Side-chain changes in a nanobody against a bacterial DUF1540 protein

Our target is a bacterial DUF1540 domain-containing protein, and the sequence here may be just one domain of it: MKHIEIIMPQVKACTAQACGFNKDMGCHARAITVGDENNPGCDTFFAVPDISAHAKSVGRVSGVGACKVADCKFNDDYECMADEIIVGFNNTKASCQTYVHQ

Our starting binder is this nanobody, numbered straight along the chain rather than by an antibody scheme: EVQLVESGGGLVQPGGSLRLSCAASGRFDNIYLMGWYRQAPGKGRELVAGILSSNGDTGYADSVKGRFTISRDNAKNTLYLQMNSLRPEDTAVYYCAFIAHNYYYRYGRSQTYWGQGTLVTVSS

Modelled complex:
Amino acid sequence: MKHIEIIMPQVKACTAQACGFNKDMGCHARAITVGDENNPGCDTFFAVPDISAHAKSVGRVSGVGACKVADCKFNDDYECMADEIIVGFNNTKASCQTYVHQ
Amino acid sequence: EVQLVESGGGLVQPGGSLRLSCAASGRFDNIYLMGWYRQAPGKGRELVAGILSSNGDTGYADSVKGRFTISRDNAKNTLYLQMNSLRPEDTAVYYCAFIAHNYYYRYGRSQTYWGQGTLVTVSS
Repeated sequence: MKHIEIIMPQVKACTAQACGFNKDMGCHARAITVGDENNPGCDTFFAVPDISAHAKSVGRVSGVGACKVADCKFNDDYECMADEIIVGFNNTKASCQTYVHQ
Repeated sequence: EVQLVESGGGLVQPGGSLRLSCAASGRFDNIYLMGWYRQAPGKGRELVAGILSSNGDTGYADSVKGRFTISRDNAKNTLYLQMNSLRPEDTAVYYCAFIAHNYYYRYGRSQTYWGQGTLVTVSS
């Protein structure tokens, strides 16, 4: 018998290319936290003028370590139940685009 | 069933331009990202350009920024890649991809729909 195994979701792609962890729309942080107050923002985002500073972590696929957005359909006790997410940068904030209000 | 059909590839000189098209047909549920990937011989597929479905925001690989432009025609369900100032290192098979999430209860499952690819060769 198989059961659903929850593995830390991967960041499939991130268009927030001003982020220091972003390279070629990939996130190279070890893990991110989603949630900035009541918003599904990427709490790990930080802007840097030169994004090559994180080059030694190139090739690593970041996971979602925690999600603070309790009203997301995929949130179960501050863990994300989606298998992967997409992060986007829409003018002012990098945010989880996989968010679905429950 | 979702079907993606790429067109517009071919042989072009360095510095030249090509426009790729991706015609999408079938039922699309919960598409989050529409993008172009490429695969050079002996290498893996890499994401070259993407558009978010939610807000239309775009992203590009560093190697193509300023040269490639992704766009979409929402009415025709068609994705485009305008490739300018082409270089020999852009030679690859280009794939259109649509990434969707489906879910059961509260578990999300991503699925990527791929086209069959269109070859772009940049050579003098």

All the structures and effects on binding that follow are computed predictions, and none has been checked by experiment.

1. We begin in the binder's CDR3 with Y107F, which is predicted to be harmless. Tyr107 rests against the target's Met81, and phenylalanine does the same, while the binder's Tyr103 picks up a contact with the target's Val100. The change removes only a hydroxyl group, so it seems that the ring is what the methionine needs from this position. With no clear gain, we keep the starting sequence as the working design.

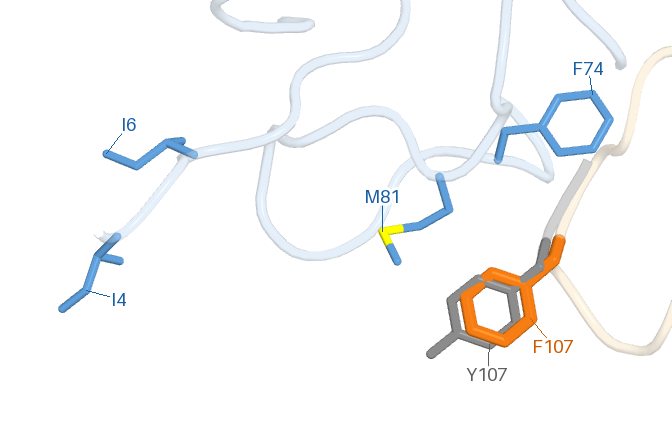
Y107F is shown with the target's Phe74 and Met81, with the old side chain in gray, the new one in orange and the target's residues in blue. Throughout, dashed lines are the polar contacts of just the one model drawn; a bond that most other predictions lack is treated as absent in the text.

2. The change G59E, in CDR2, is predicted to be very harmful. The binder's Gly59 only grazes the target's Thr15, Gln17 and Met25, and with glutamate there the model finds no reliable way to seat the nanobody. Light contact does not necessarily mean spare room. Glycine may let this stretch lie close to the target simply because it has no side chain, so we leave it in place.

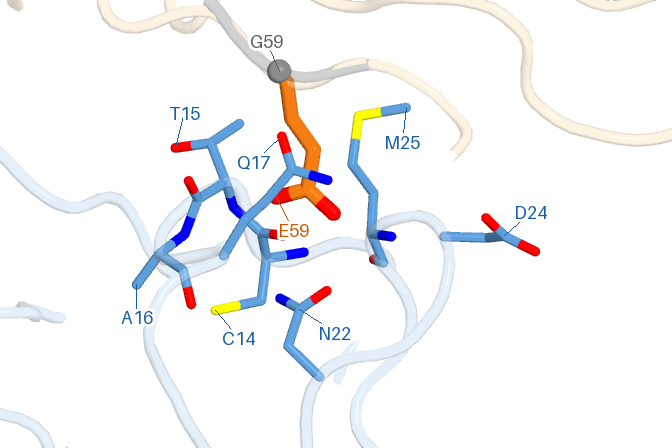
G59E, laid onto the earlier design's pose, is shown with the target's Thr15, Gln17, Asp24 and Met25.

3. Also in CDR2 we have L52Q, and the prediction is that it does great harm. The binder's Leu52 nestles against Thr15, Gly88 and Gln97 of the target, whereas the glutamine variant has no dependable binding arrangement. A likely reason is that leucine covers this patch with a compact, nonpolar surface, while an amide would need hydrogen-bond partners in just the right places. Leucine stays.

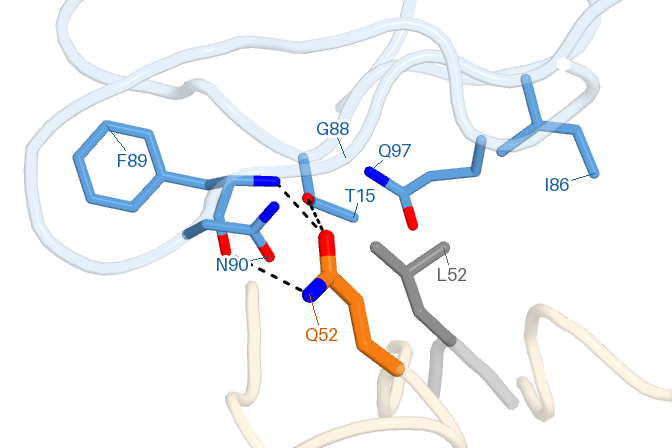
L52Q is shown among the target's Thr15, Ile86, Gly88 and Gln97.

4. Back in CDR3, R106I is predicted to be severely harmful. Look at what the binder's Arg106 does: it lies against the target's Asp76, forms a salt bridge with it, and hydrogen-bonds to the backbone of the target's Asn75. Isoleucine is short and uncharged, and its side chain cannot donate a hydrogen bond. The modeled complex becomes uncertain, plausibly because those polar interactions are gone, and we keep the arginine.

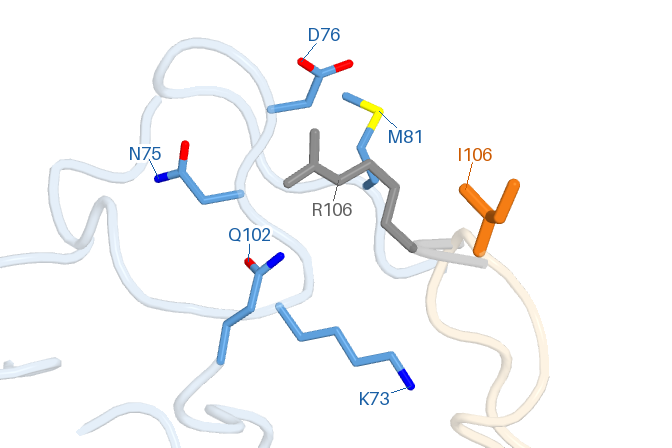
R106I is shown near the target's Lys73, Asn75, Asp76 and Met81.

5. At the same position, R106W is predicted to be harmful, though less so than isoleucine. Tryptophan offers a broad surface and a ring NH, but it has no positive charge for the target's Asp76, and again no trustworthy placement emerges. That leaves us without contacts to explain the gap between the two replacements. Together they suggest that this site favors arginine's charge and reach over hydrophobic bulk, and the working design is unchanged.

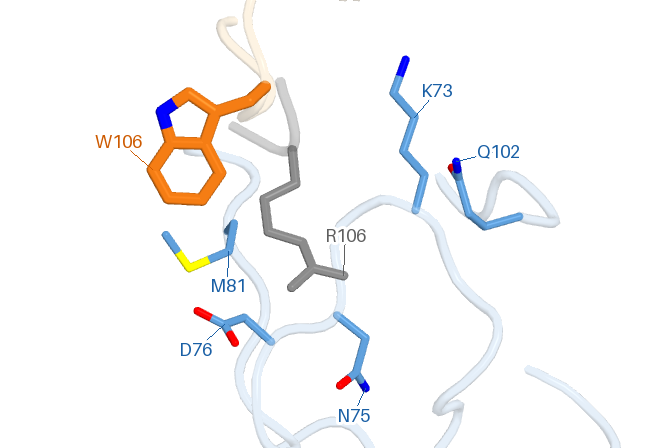
R106W is shown with the target's Asn75, Asp76 and Met81 close by.

6. Further along CDR3 comes S110N, predicted to be highly harmful. The binder's Ser110 hydrogen-bonds to the target's Asp83 and Glu84, uses its own backbone to bond to Asp83, and sits snugly against Glu84. Asparagine is polar too, yet the model can no longer settle on a complex. Presumably a small hydroxyl fits beside these acidic residues in a way that a longer amide cannot copy. We hold on to serine.

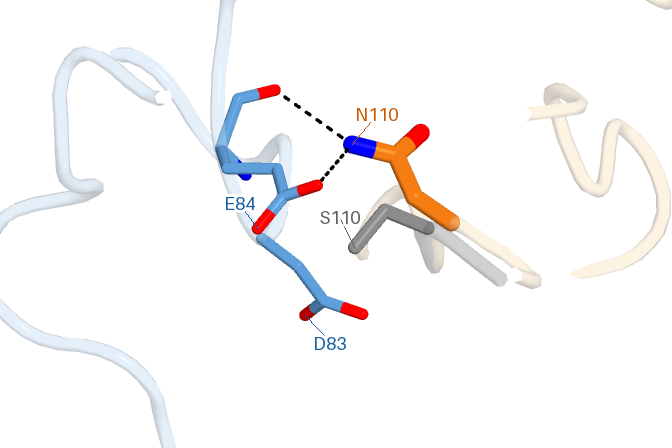
S110N is shown beside the target's Asp83 and Glu84.

7. For S54Y, in CDR2, the predicted effect is strongly harmful. The binder's Ser54 makes a hydrogen bond to the target's Gln97, and the tyrosine variant cannot be placed on the target with any certainty. Both residues carry a hydroxyl, but tyrosine holds it much farther from the backbone, at the end of a rigid ring. It probably overshoots the partner or crowds the site, so Ser54 remains.

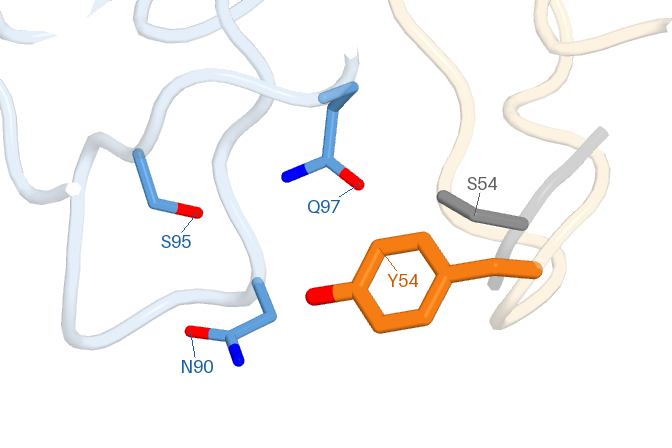
S54Y is shown with the target's Asn90, Ser95 and Gln97.

8. We return to position 52 with L52W, which is predicted to be harmful, although by a smaller margin than glutamine. Leucine's fit against the target's Thr15, Gly88 and Gln97 gives way to an unresolved binding arrangement. Tryptophan keeps the position largely nonpolar, but it is much bigger and flatter. From the two variants we can infer that both size and nonpolar character matter here, and we stay with leucine.

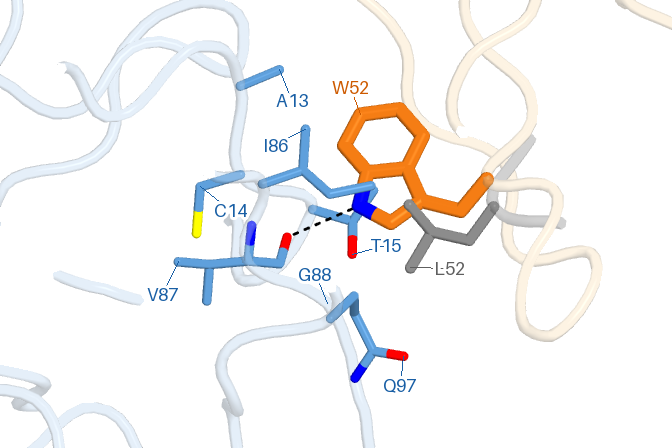
L52W is shown among the target's Ala13, Thr15, Ile86, Gly88 and Gln97.

9. Now to CDR1, where Y32G is predicted to be helpful. The binder's Tyr32 leans on the target's Thr98, while glycine makes no consistent contact with the target at all. So the contacts do not explain the gain. Removing the ring might relieve crowding or let the loop relax, but that is conjecture. We carry Gly32 forward, and this variant becomes the working design.

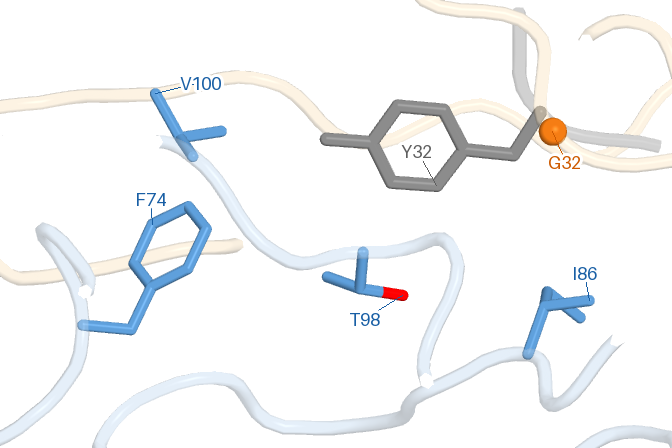
Y32G is shown with the target's Phe74, Ile86, Thr98 and Val100.

10. In CDR2, D57N is predicted to be a helpful change. The binder's Asp57 hydrogen-bonded to the target's Thr15 in the starting model, but in the working design it only brushes Thr15, Phe89 and Asn91. Asparagine makes the bond to Thr15 and also settles against Phe89. It has nearly the same shape as aspartate, but it is neutral and can donate hydrogen bonds as well as accept them, which probably suits a spot next to an aromatic ring. Asn57 joins Gly32 in the working design.

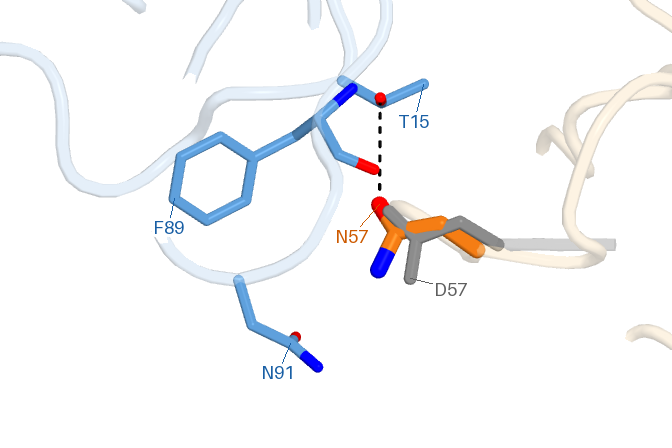
D57N is shown with the target's Thr15, Phe89 and Asn91.

11. Our prediction for Y105W, in CDR3, is that it is harmless. The binder's Tyr105 makes only glancing contact with the target's Lys73 and Phe74, and tryptophan just skims Lys73. This position appears to lie at the fringe of the interface, where a larger ring finds little to grip and little to collide with. The variant performs about the same, so we do not adopt it.

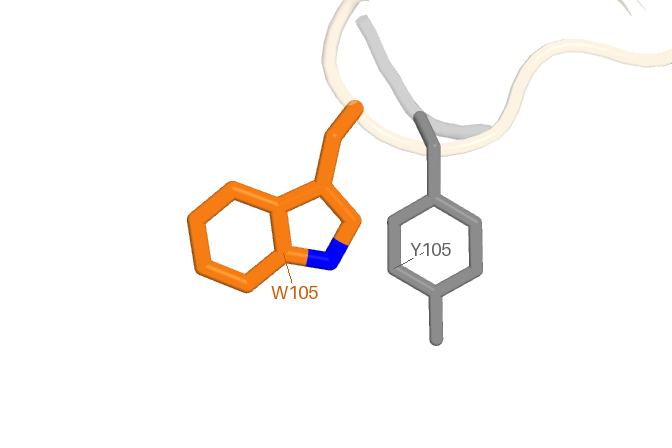
Y105W is shown on the binder, with no target residue near enough to be drawn.

12. With G59W we revisit CDR2, and the result is predicted to be extremely harmful. In the working design, Gly59 lightly touches the target's Gln17 and Met25, while the tryptophan variant yields no credible complex. A charged side chain and an aromatic one have now both fared badly here. The simplest reading is a lack of space, or a backbone shape that depends on glycine, and we retain Gly59.

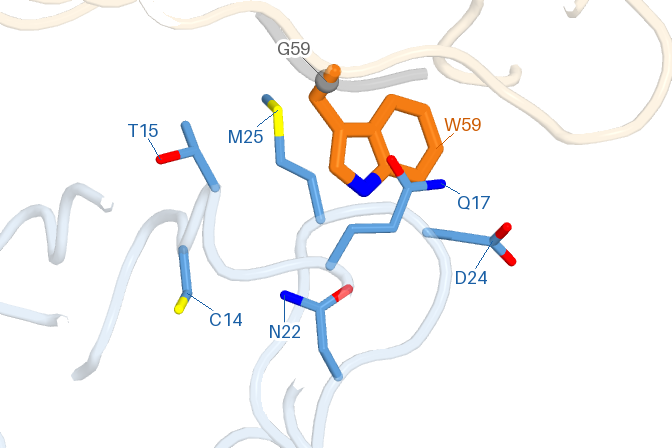
G59W is shown with the target's Thr15, Gln17, Asp24 and Met25.

13. Next is L33V in CDR1, predicted to be very harmful. The binder's Leu33 presses against Ile86, on a strand of the target, and with valine the docking becomes unreliable. The change looks mild, since both side chains are hydrophobic. But valine is shorter and branches closer to the backbone, so it may fail to reach Ile86 or may disturb the loop. We keep Leu33.

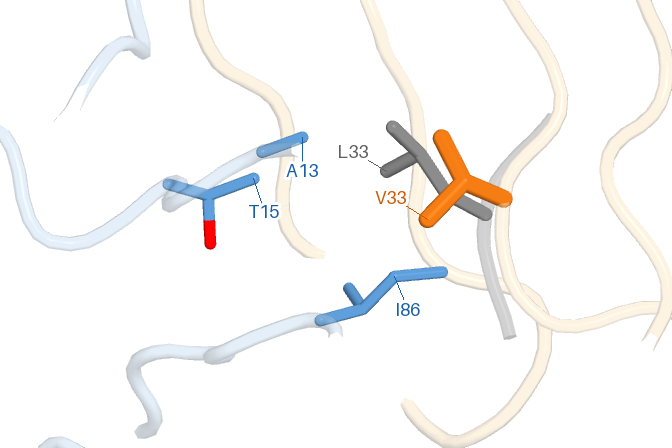
L33V is shown with the target's Ala13, Thr15 and Ile86.

14. In CDR3, S110R is predicted to do substantial harm. Serine bonds through its backbone to the target's Asp83, and both hydrogen-bonds to and rests on Glu84, whereas arginine holds no lasting contact despite its complementary charge. The effects also spread. The binder's His101 gives up its bond to the backbone of the target's Glu84 and engages Gln97 and Thr98 instead, while the binder's Tyr103 and Tyr107 lose the target's Val100 and Met81, respectively. Taken with the asparagine variant, this suggests that a larger residue here upsets the seating of CDR3. Serine stays.

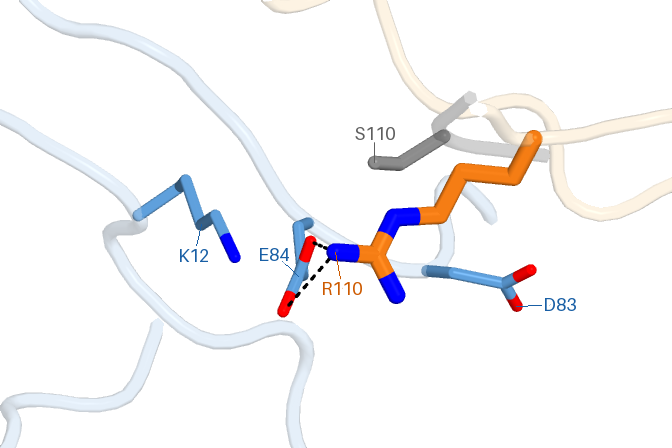
S110R is shown with the target's Lys12, Asp83 and Glu84.

15. The CDR1 change L33N is predicted to be severely harmful. In place of leucine's contact with the target's Ile86, we get no well-defined complex. Asparagine branches at the same point as leucine, but its polar amide is a poor partner for a hydrocarbon side chain. Since valine also fares badly, the position seems to need both leucine's reach and its nonpolar surface, and we leave it alone.

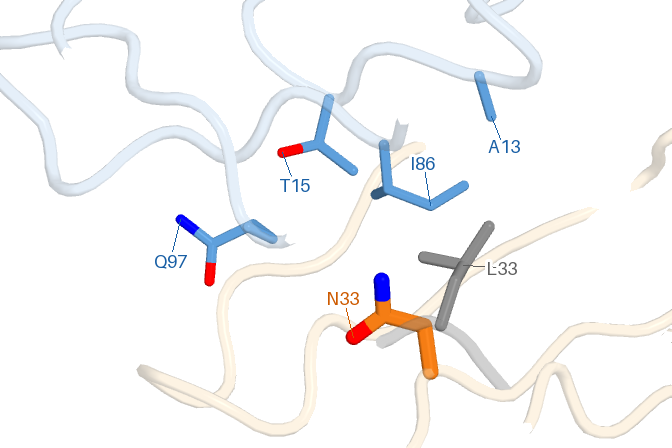
L33N, laid onto the earlier design's pose, is shown with the target's Ala13, Thr15, Ile86 and Gln97.

16. In CDR3, G108A is predicted to be helpful. In the working design, the binder's Gly108 makes a backbone-to-backbone hydrogen bond with the target's Asp83. Alanine keeps it, restores the backbone bond to the target's Met81 seen in the starting model, and tucks against the target's Phe74 and Ala82. The added methyl group probably fills a small nonpolar hollow, and it may also steady the loop. We take Ala108 into the working design.

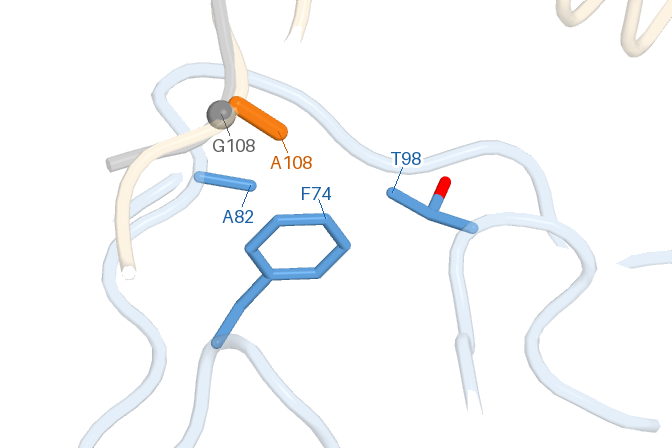
G108A is shown with the target's Phe74, Ala82 and Thr98.

The best design overall therefore combines Y32G, D57N and G108A. It is predicted to be a large improvement on the start, and its modeled interface is well defined.

Here is its sequence: EVQLVESGGGLVQPGGSLRLSCAASGRFDNIGLMGWYRQAPGKGRELVAGILSSNGNTGYADSVKGRFTISRDNAKNTLYLQMNSLRPEDTAVYYCAFIAHNYYYRYARSQTYWGQGTLVTVSS

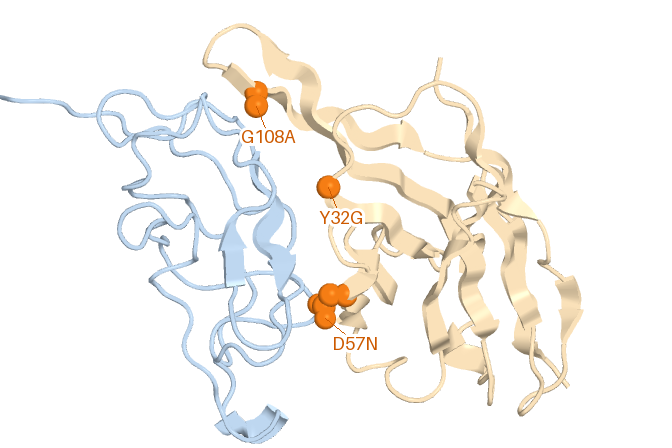
The whole final complex is shown with the target in pale blue, the binder in pale orange and the side chains that differ from the start as orange spheres.

So what does this target want from a binder? In CDR3, the predictions favor a long, positively charged arginine at 106 for the target's Asn75 and Asp76, and a small serine at 110 beside the target's Asp83 and Glu84. Between them, they favor alanine at 108, which pairs with the target's backbone and meets its Phe74 and Ala82. Either tyrosine or phenylalanine serves at 107, against the target's Met81, and the peripheral position 105 accepts tyrosine or tryptophan.

In CDR1 and CDR2, they favor leucine at 33 for the target's Ile86 and leucine at 52 for its Thr15, Gly88 and Gln97. They also favor a short hydroxyl at 54 for the target's Gln97, a neutral amide at 57 for its Thr15 and Phe89, and glycine at 59. Glycine is preferred to tyrosine at 32, for reasons that remain unclear. Other binder residues, including Asp62 with its salt bridge to the target's Lys23, and Ile99, His101 and Tyr103 in CDR3, contribute to the modeled interface but were never varied.

Finally, the predictions argue against bulkier residues at binder positions 52, 54, 59 and 110, against polar replacements for either leucine, against shortening Leu33, and against trading the charge of Arg106 for a hydrophobic side chain.